Researcher: The target, a bacterial isochorismatase family protein or perhaps one domain of it, ends in a phenylalanine that our nanobody surrounds.

The target sequence is: LEELLKAHQIEQLVITGMMTHICIDYGTRAAKELGYQPILIGDATATRDLNHNGKTVKAEDVQTAFLATLGIFASVQNTAEFLAKF

The starting nanobody is: QVQLQESGGGLVQAGGSLRLSCAASGNTYGINVVGWYRQAPGKEREFVAGIIAHTPAFADSVKGRFTISRDNAKNTVYLQMNSLKPEDTAVYYCAAYDNYYGRSYWGQGTQVTVSS

In silico complex, binder last:
């Protein structure tokens, strides 16, 4: 019951920070699950190289892959796009 | 809940510089998005420059001439305007988005006039 009243007040959440593959990934998905409409500002996030079984994925590819996937849960924009539509 | 106050506007000759300030007061906990917009007489308001967290963005018409910085201790965002042109004449407005309250806020505006 109280949840319905809260949902009306909490619409969009602008998400920035690091690291894209950890806190940002978790935070974006969690925000969606909680009923927010996440807006992820891709150029205000950052990540790093990842290594798995001796194979390195460079930070730029990690960033691209995670932003692509997070588009399922959030509106992924850059800083200029968000501010221009404000 | 949040009040934005612009300052630093005025009259300046073409080629000159001005520094605008946008001071936020009240419950600023959720403010991470700040933008500058301007409106000239008879025209629509347009984006000038802004900052989200630590990432700046600029309209094409001001790139290379304007810079933006943030002083979190003072809850103030500065717009440094260099190499001003008569076309930059407008009322400049500061706007912010508050994640905590899920809403935007606008200042009252400050006049910038660039004479040729």
């Amino acid at each position: 019951l109280e949840e319905l009243l809260k949902a009306h007040q909490i619409e969009q959440l602008v998400i920035t920070g690091m690291m894209t593959h950890i806190c940002i990934d978790y935070g974006t998905r969690a925000a969606k699950e909680l009923g927010y409409q996440p807006i992820l500002i891709g150029d205000a996030t950052a990540t790093r190289d990842l290594n798995h079984n001796g194979k390195t994925v460079k930070a730029e590819d990690v960033q691209t892959a995670f932003l692509a996937t997070l588009g399922i849960f959030a509106s992924v924009q850059n800083t200029a796009e968000f501010l221009a539509k404000f | 809940q949040v009040q934005l106050q612009e300052s630093g506007g005025g009259l300046v000759q073409a080629g000159g510089s001005l520094r605008l300030s946008c001071a936020a007061s009240g419950n600023t906990y959720g403010i991470n998005v700040v933008g500058w917009y301007r409106q000239a007489p008879g025209k629509e308001r347009e984006f000038v420059a802004g900052i989200i967290a630590h990432t700046p963005a600029f309209a094409d018409s001001v790139k290379g001439r304007f810079t933006i910085s943030r002083d979190n201790a003072k809850n103030t965002v500065y717009l440094q305007m260099n190499s001003l042109k008569p076309e930059d004449t407008a009322v400049y407005y500061c706007a912010a988005y508050d994640n905590y309250y899920g809403r935007s806020y606008w200042g009252q505006g400050t006049q910038v006039t660039v004479s040729s």

Numbering is sequential along each chain, with no antibody scheme. What holds the pair together?

Modeller: Every structure and binding verdict here comes from computation rather than experiment. That phenylalanine, target F86, meets binder Y37, A95, Y97, S104 and W106. The binder's CDR2 loop lies against the target helix carrying T79 and L83, while CDR3 reaches the strand from Q12 to V14.

Researcher: Take N to I at position 99, in CDR3. The asparagine touches target L13 and V14 and hydrogen-bonds to the V14 backbone. Does predicted binding survive intact?

Modeller: No, it weakens sharply. Isoleucine keeps only a nonpolar contact with V14. Binder N32 also loses its bond to target T16, and binder V33 and A95 lose contacts. The strand's backbone probably needs a polar partner here.

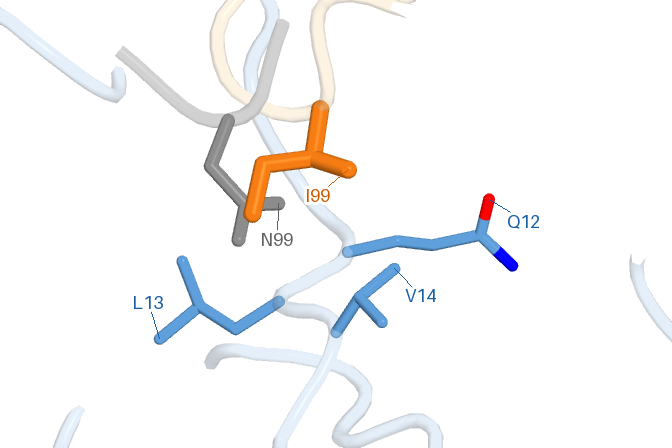
N to I at position 99 near target Q12, L13 and V14, with the old side chain gray, the new one orange and target residues blue. These views use one predicted model apiece and draw its polar contacts as dashes; some don't hold up in repeat predictions, and the text doesn't count them.

Researcher: In CDR2, T55 rests against target D43 and A44 and bonds to the D43 backbone. Does T to S at position 55 enhance predicted binding?

Modeller: Yes, it does, and this design becomes the current lead. Serine keeps the backbone bond and adds hydrogen bonds to the D43 side chain and T79. Shedding the methyl group may let the hydroxyl turn toward those partners.

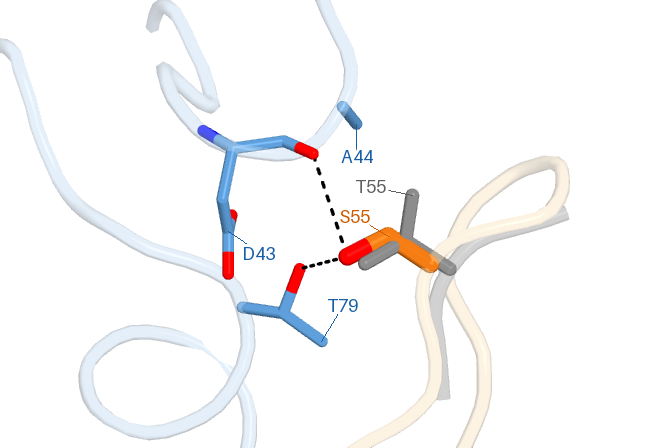
T to S at position 55, with target D43, A44 and T79.

Researcher: I'd welcome your opinion on whether S to H at position 55, replacing that link to D43 and T79, pushes affinity up or down.

Modeller: Down, by prediction. Histidine retains the backbone bond and touches D43 and A44, but the bonds serine added disappear. The ring seems too large to reproduce their geometry.

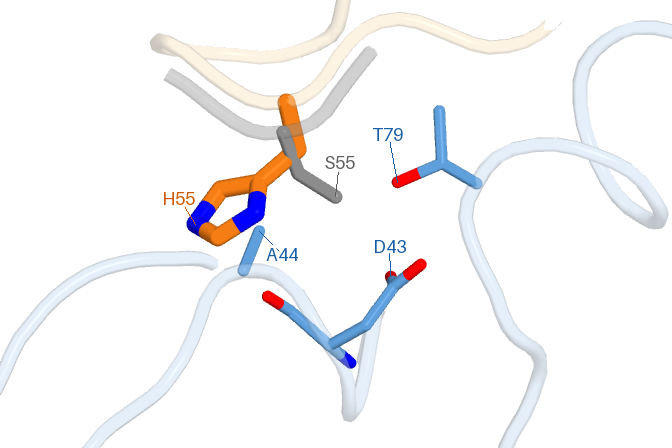
S to H at position 55, beside target D43, A44 and T79.

Researcher: Binder P56 only grazes target T79. With P to H at position 56, would the complex be more or less stable?

Modeller: Less stable, as modelled. Histidine also just grazes T79, so the contacts don't explain it. Proline's rigidity may help shape the loop.

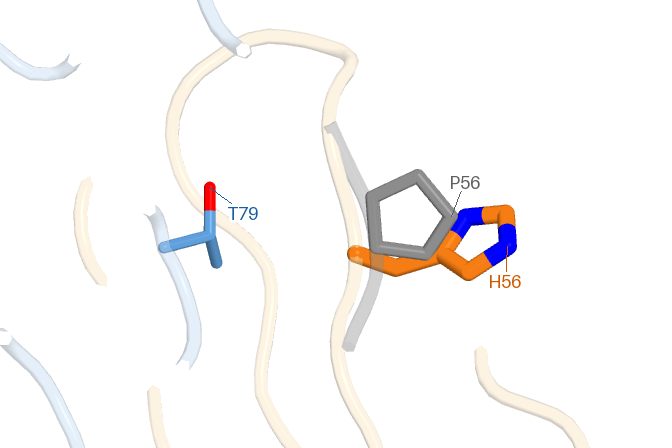
P to H at position 56, near target T79.

Researcher: G50, in CDR2, has marginal contact with target L83. Does modelled binding withstand G to M at position 50?

Modeller: No, it falls steeply, and the binder can't be placed reliably. Glycine probably leaves room for the target helix that methionine would take up.

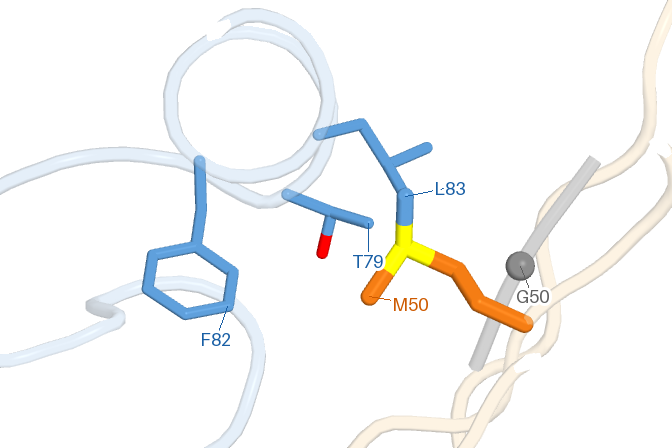
G to M at position 50, with target T79, F82 and L83.

Researcher: G35, in CDR1, also brushes target L83. Does G to R at position 35 strengthen predicted binding?

Modeller: No, it greatly reduces it, leaving no trustworthy arrangement to inspect. A long, charged side chain is likely hard to bury against this hydrophobic patch.

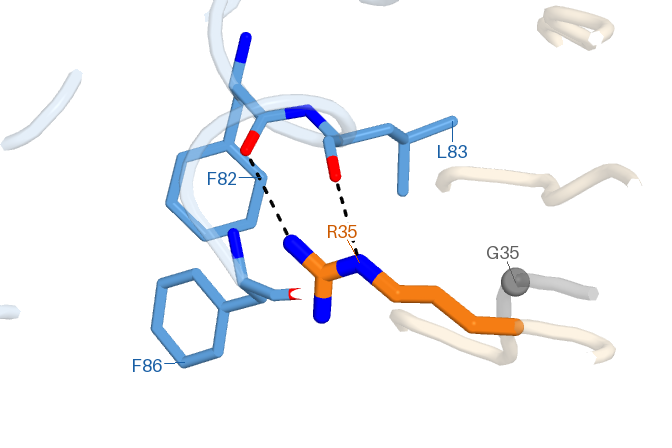
G to R at position 35, with target F82, L83 and F86.

Researcher: In the current lead, CDR2's A53 sits against target T16. Would A to T at position 53 move affinity up or down?

Modeller: Down, in the prediction, although threonine forms a hydrogen bond to T16. That bond may not repay the cost of fitting a branched, polar group where a methyl sat.

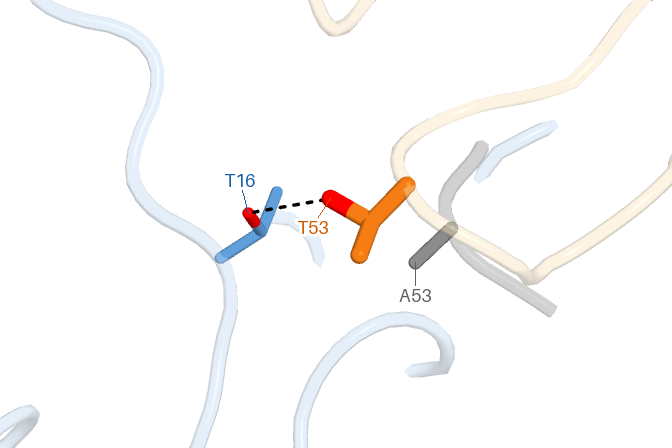
A to T at position 53, beside target T16.

Researcher: Back to the asparagine that meets target L13 and V14. Would N to K at position 99 make the complex more or less stable?

Modeller: Much less stable, computationally. Lysine touches V14 and bonds to it backbone to backbone, but loses L13. Binder Y97 gains contact with target F82 while losing its bond to the Q12 backbone. Given the isoleucine result too, I infer that asparagine's short amide suits this strand particularly well.

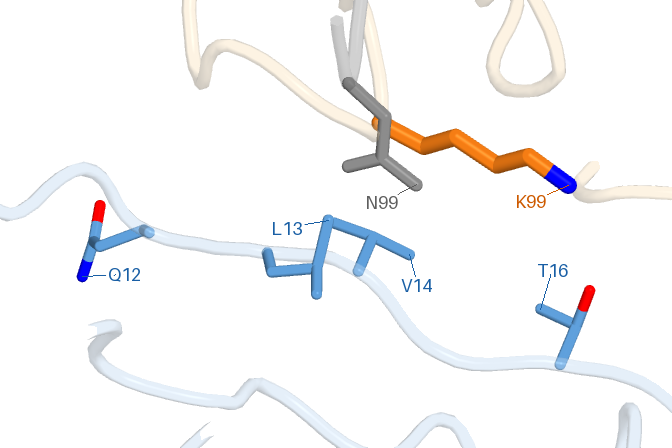
N to K at position 99, with target Q12, L13, V14 and T16.

Researcher: Binder A57 nestles against target T79 and A80. Does predicted binding come through A to M at position 57 intact?

Modeller: No, it weakens drastically, and the binder's position becomes uncertain. The helix probably lies too close to admit a long side chain.

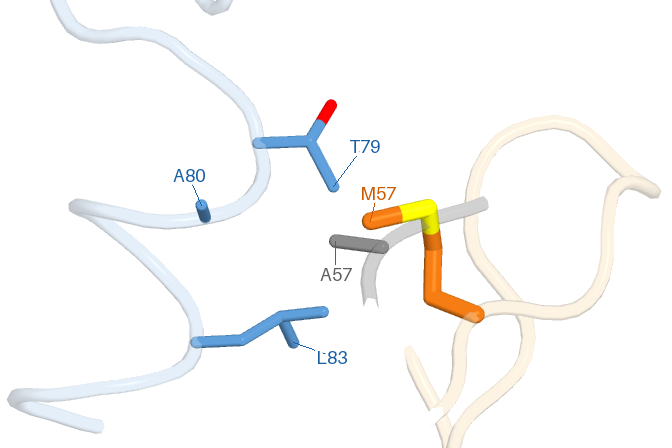
A to M at position 57, near target T79, A80 and L83.

Researcher: At that same contact with T79 and A80, does A to T at position 57 improve modelled binding?

Modeller: No, it reduces it severely, again without a dependable structure. Both replacements are larger than alanine and differ in polarity, which suggests that space is the constraint.

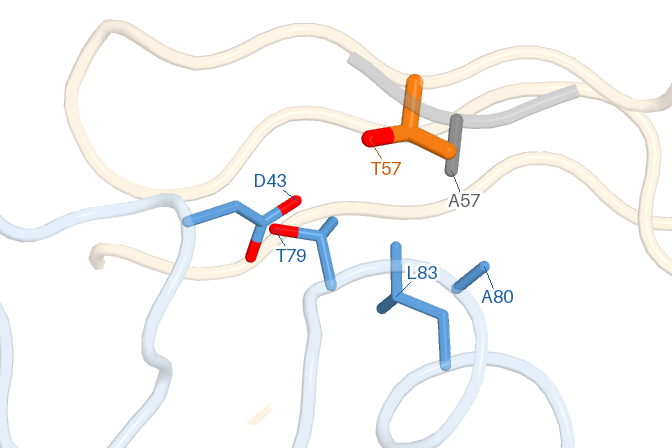
A to T at position 57, near target D43, T79, A80 and L83.

Researcher: What is your view of A to H at position 53, where alanine meets target T16? Is affinity up or down?

Modeller: Far down, by prediction. Histidine merely skims T16 and A44, and binder N32 loses its bond to T16. The penalty grows from threonine to histidine, consistent with crowding.

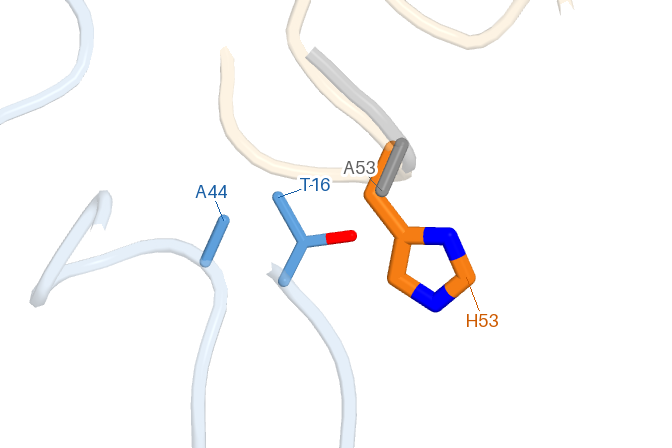
A to H at position 53, with target T16 and A44.

Researcher: Binder S55 bonds to target D43 and T79 and touches A44. Would S to R at position 55 leave the complex more or less stable?

Modeller: Less stable, as computed. Arginine might seem a natural partner for aspartate, but it lies against D43 and T79 without hydrogen bonding, and binder A53 loses contact with T16. Small size appears to matter more here than complementary charge.

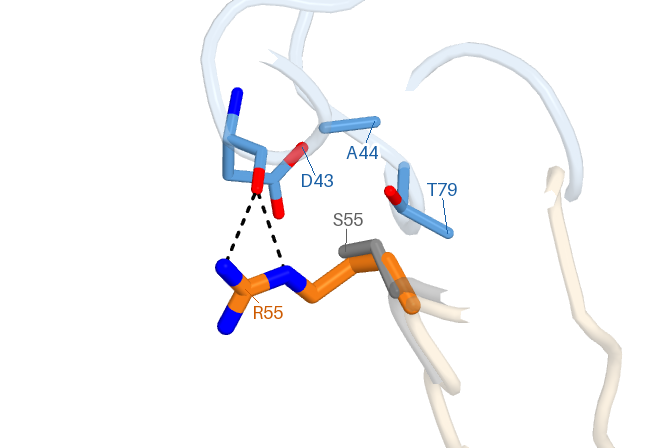
S to R at position 55, with target D43, A44 and T79.

Researcher: G102, in CDR3, hardly reaches target Q12. Does predicted binding survive G to R at position 102?

Modeller: Yes, about intact, so the current lead stays. Arginine bonds to the backbone of target I10 and touches I10, E11, L13 and Y36. Restraining such a flexible side chain may cancel what those contacts offer.

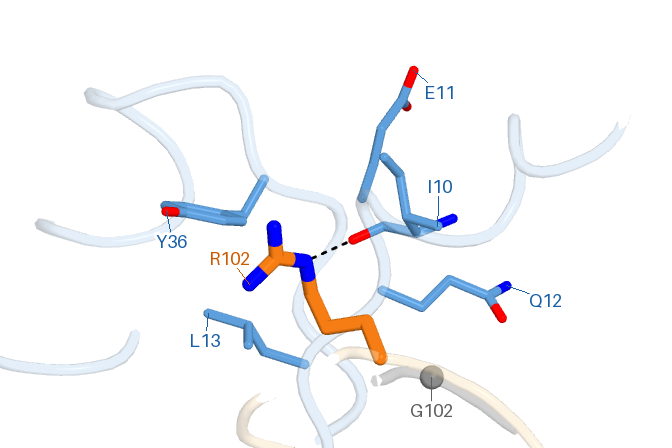
G to R at position 102, with target I10, E11, Q12, L13 and Y36.

Researcher: CDR2's I52 sits among target I41, T79, F82 and L83. Does I to Y at position 52 enhance computed binding?

Modeller: No, it reduces it heavily, and no convincing complex emerges. The mostly hydrophobic hollow that holds isoleucine probably can't accommodate tyrosine's ring and hydroxyl.

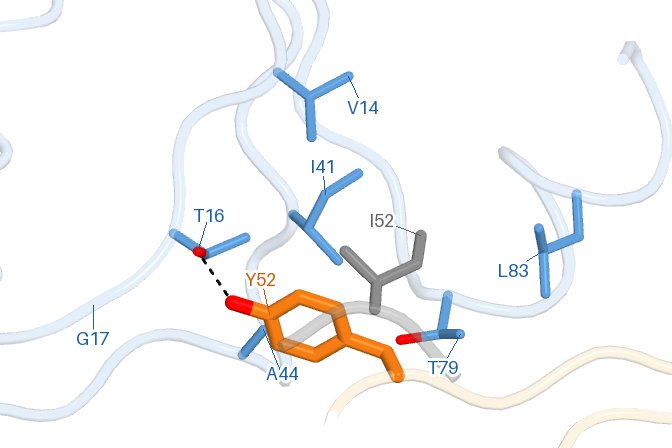
I to Y at position 52, amid target V14, T16, G17, I41, A44, T79 and L83.

Researcher: Its neighbour I51 makes only glancing contact with target L83. Which way does I to N at position 51 push affinity?

Modeller: Down, the prediction says. Asparagine meets L83 just as faintly, but binder N32 loses its bond to target T16. The isoleucine may support the binder's loops from within, making the effect indirect.

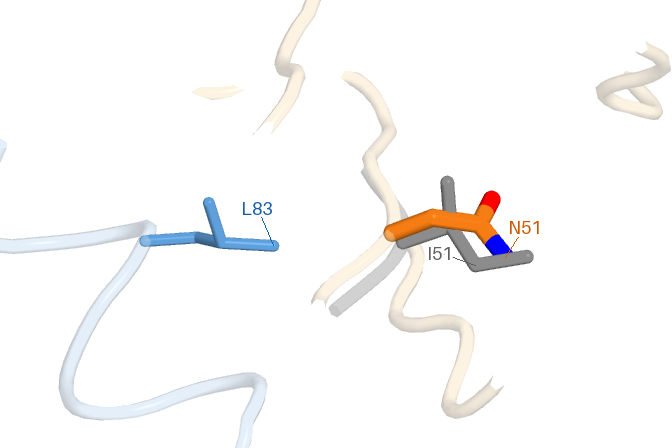
I to N at position 51, near target L83.

Researcher: A96, in CDR3, is only just in reach of target F86. With A to I at position 96, is the complex more or less stable?

Modeller: More stable, as modelled, so this design, which retains S55, becomes the current lead. Isoleucine still scarcely meets F86, though binder S55 gains close contact with target D43. The contacts don't really explain the gain. A branched side chain might steady the base of CDR3.

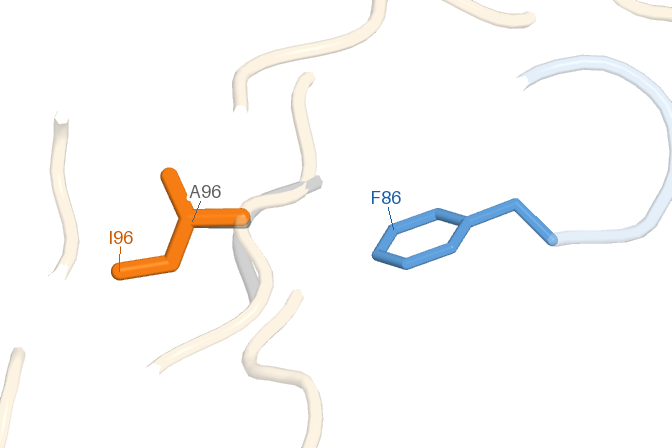
A to I at position 96, near target F86.

Researcher: Now I to M at position 96, replacing that isoleucine at the fringe of F86. Does predicted binding hold?

Modeller: No, it weakens. Methionine's contact with F86 is equally faint. Isoleucine's branched shape may brace the binder better than a flexible chain does, but that is conjecture.

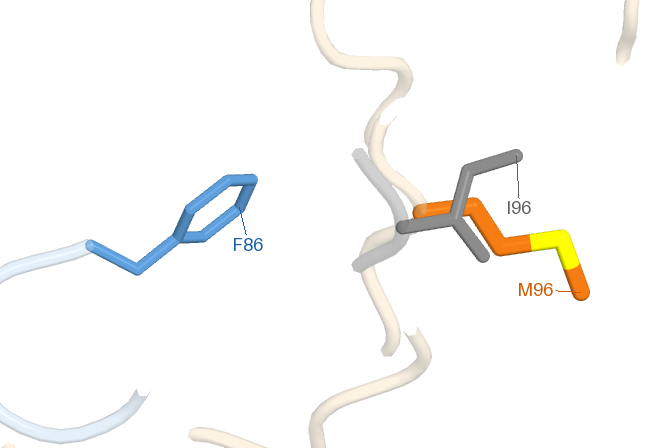
I to M at position 96, near target F86.

Researcher: Returning to the isoleucine among target I41, T79, F82 and L83, does I to T at position 52 enhance modelled binding?

Modeller: No, it reduces it markedly. Threonine keeps I41 and T79, even hydrogen-bonding to T79, but loses F82 and L83. Binder V33 also loses target V14, and S55 its bond to T79. Together with tyrosine, this suggests the hollow needs a nonpolar side chain of about isoleucine's size.

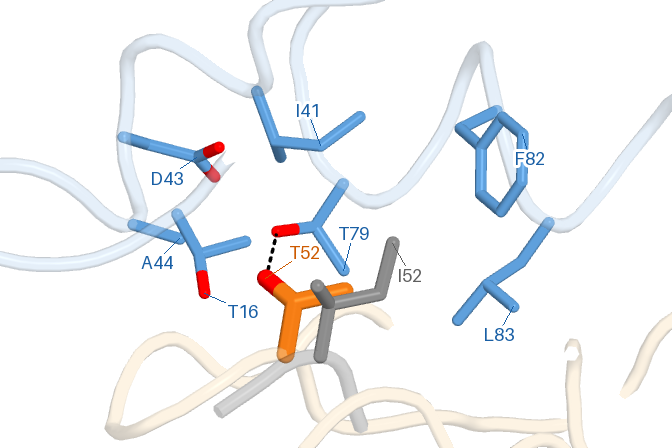
I to T at position 52, amid target T16, I41, D43, A44, T79, F82 and L83.

Researcher: Which design comes out best overall?

Modeller: The one combining T to S at position 55 with A to I at position 96. It is predicted to bind better than the start, with moderate confidence in its interface.

Its sequence is: QVQLQESGGGLVQAGGSLRLSCAASGNTYGINVVGWYRQAPGKEREFVAGIIAHSPAFADSVKGRFTISRDNAKNTVYLQMNSLKPEDTAVYYCAIYDNYYGRSYWGQGTQVTVSS

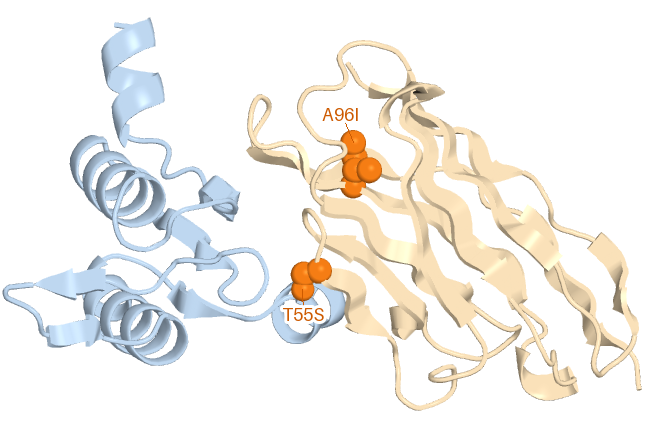
The whole final complex, with the target pale blue, the binder pale orange and side chains that differ from the start as orange spheres.

Researcher: So what does this target want from a binder?

Modeller: The predictions favor a close hydrophobic fit with well-placed polar groups around it. Binder I52 fills the hollow between target I41, T79, F82 and L83. Binder V33 and F47 add nonpolar contact, and Y37, A95, Y97, S104 and W106 enclose target F86, though none of those was varied.

For polar contacts, they favor serine at binder position 55, facing target D43 and T79, and asparagine at 99, facing the V14 backbone. The bond from binder N32 to target T16 is lost in several designs predicted to be weaker. They also favor keeping glycine at 35 and 50, alanine at 53 and 57, proline at 56 and isoleucine at 51 and 96, while 102 tolerates arginine.

Avoid bulk where the target comes close, a burial of charge against its hydrophobic helix, and trading a snug nonpolar contact for a hydrogen bond.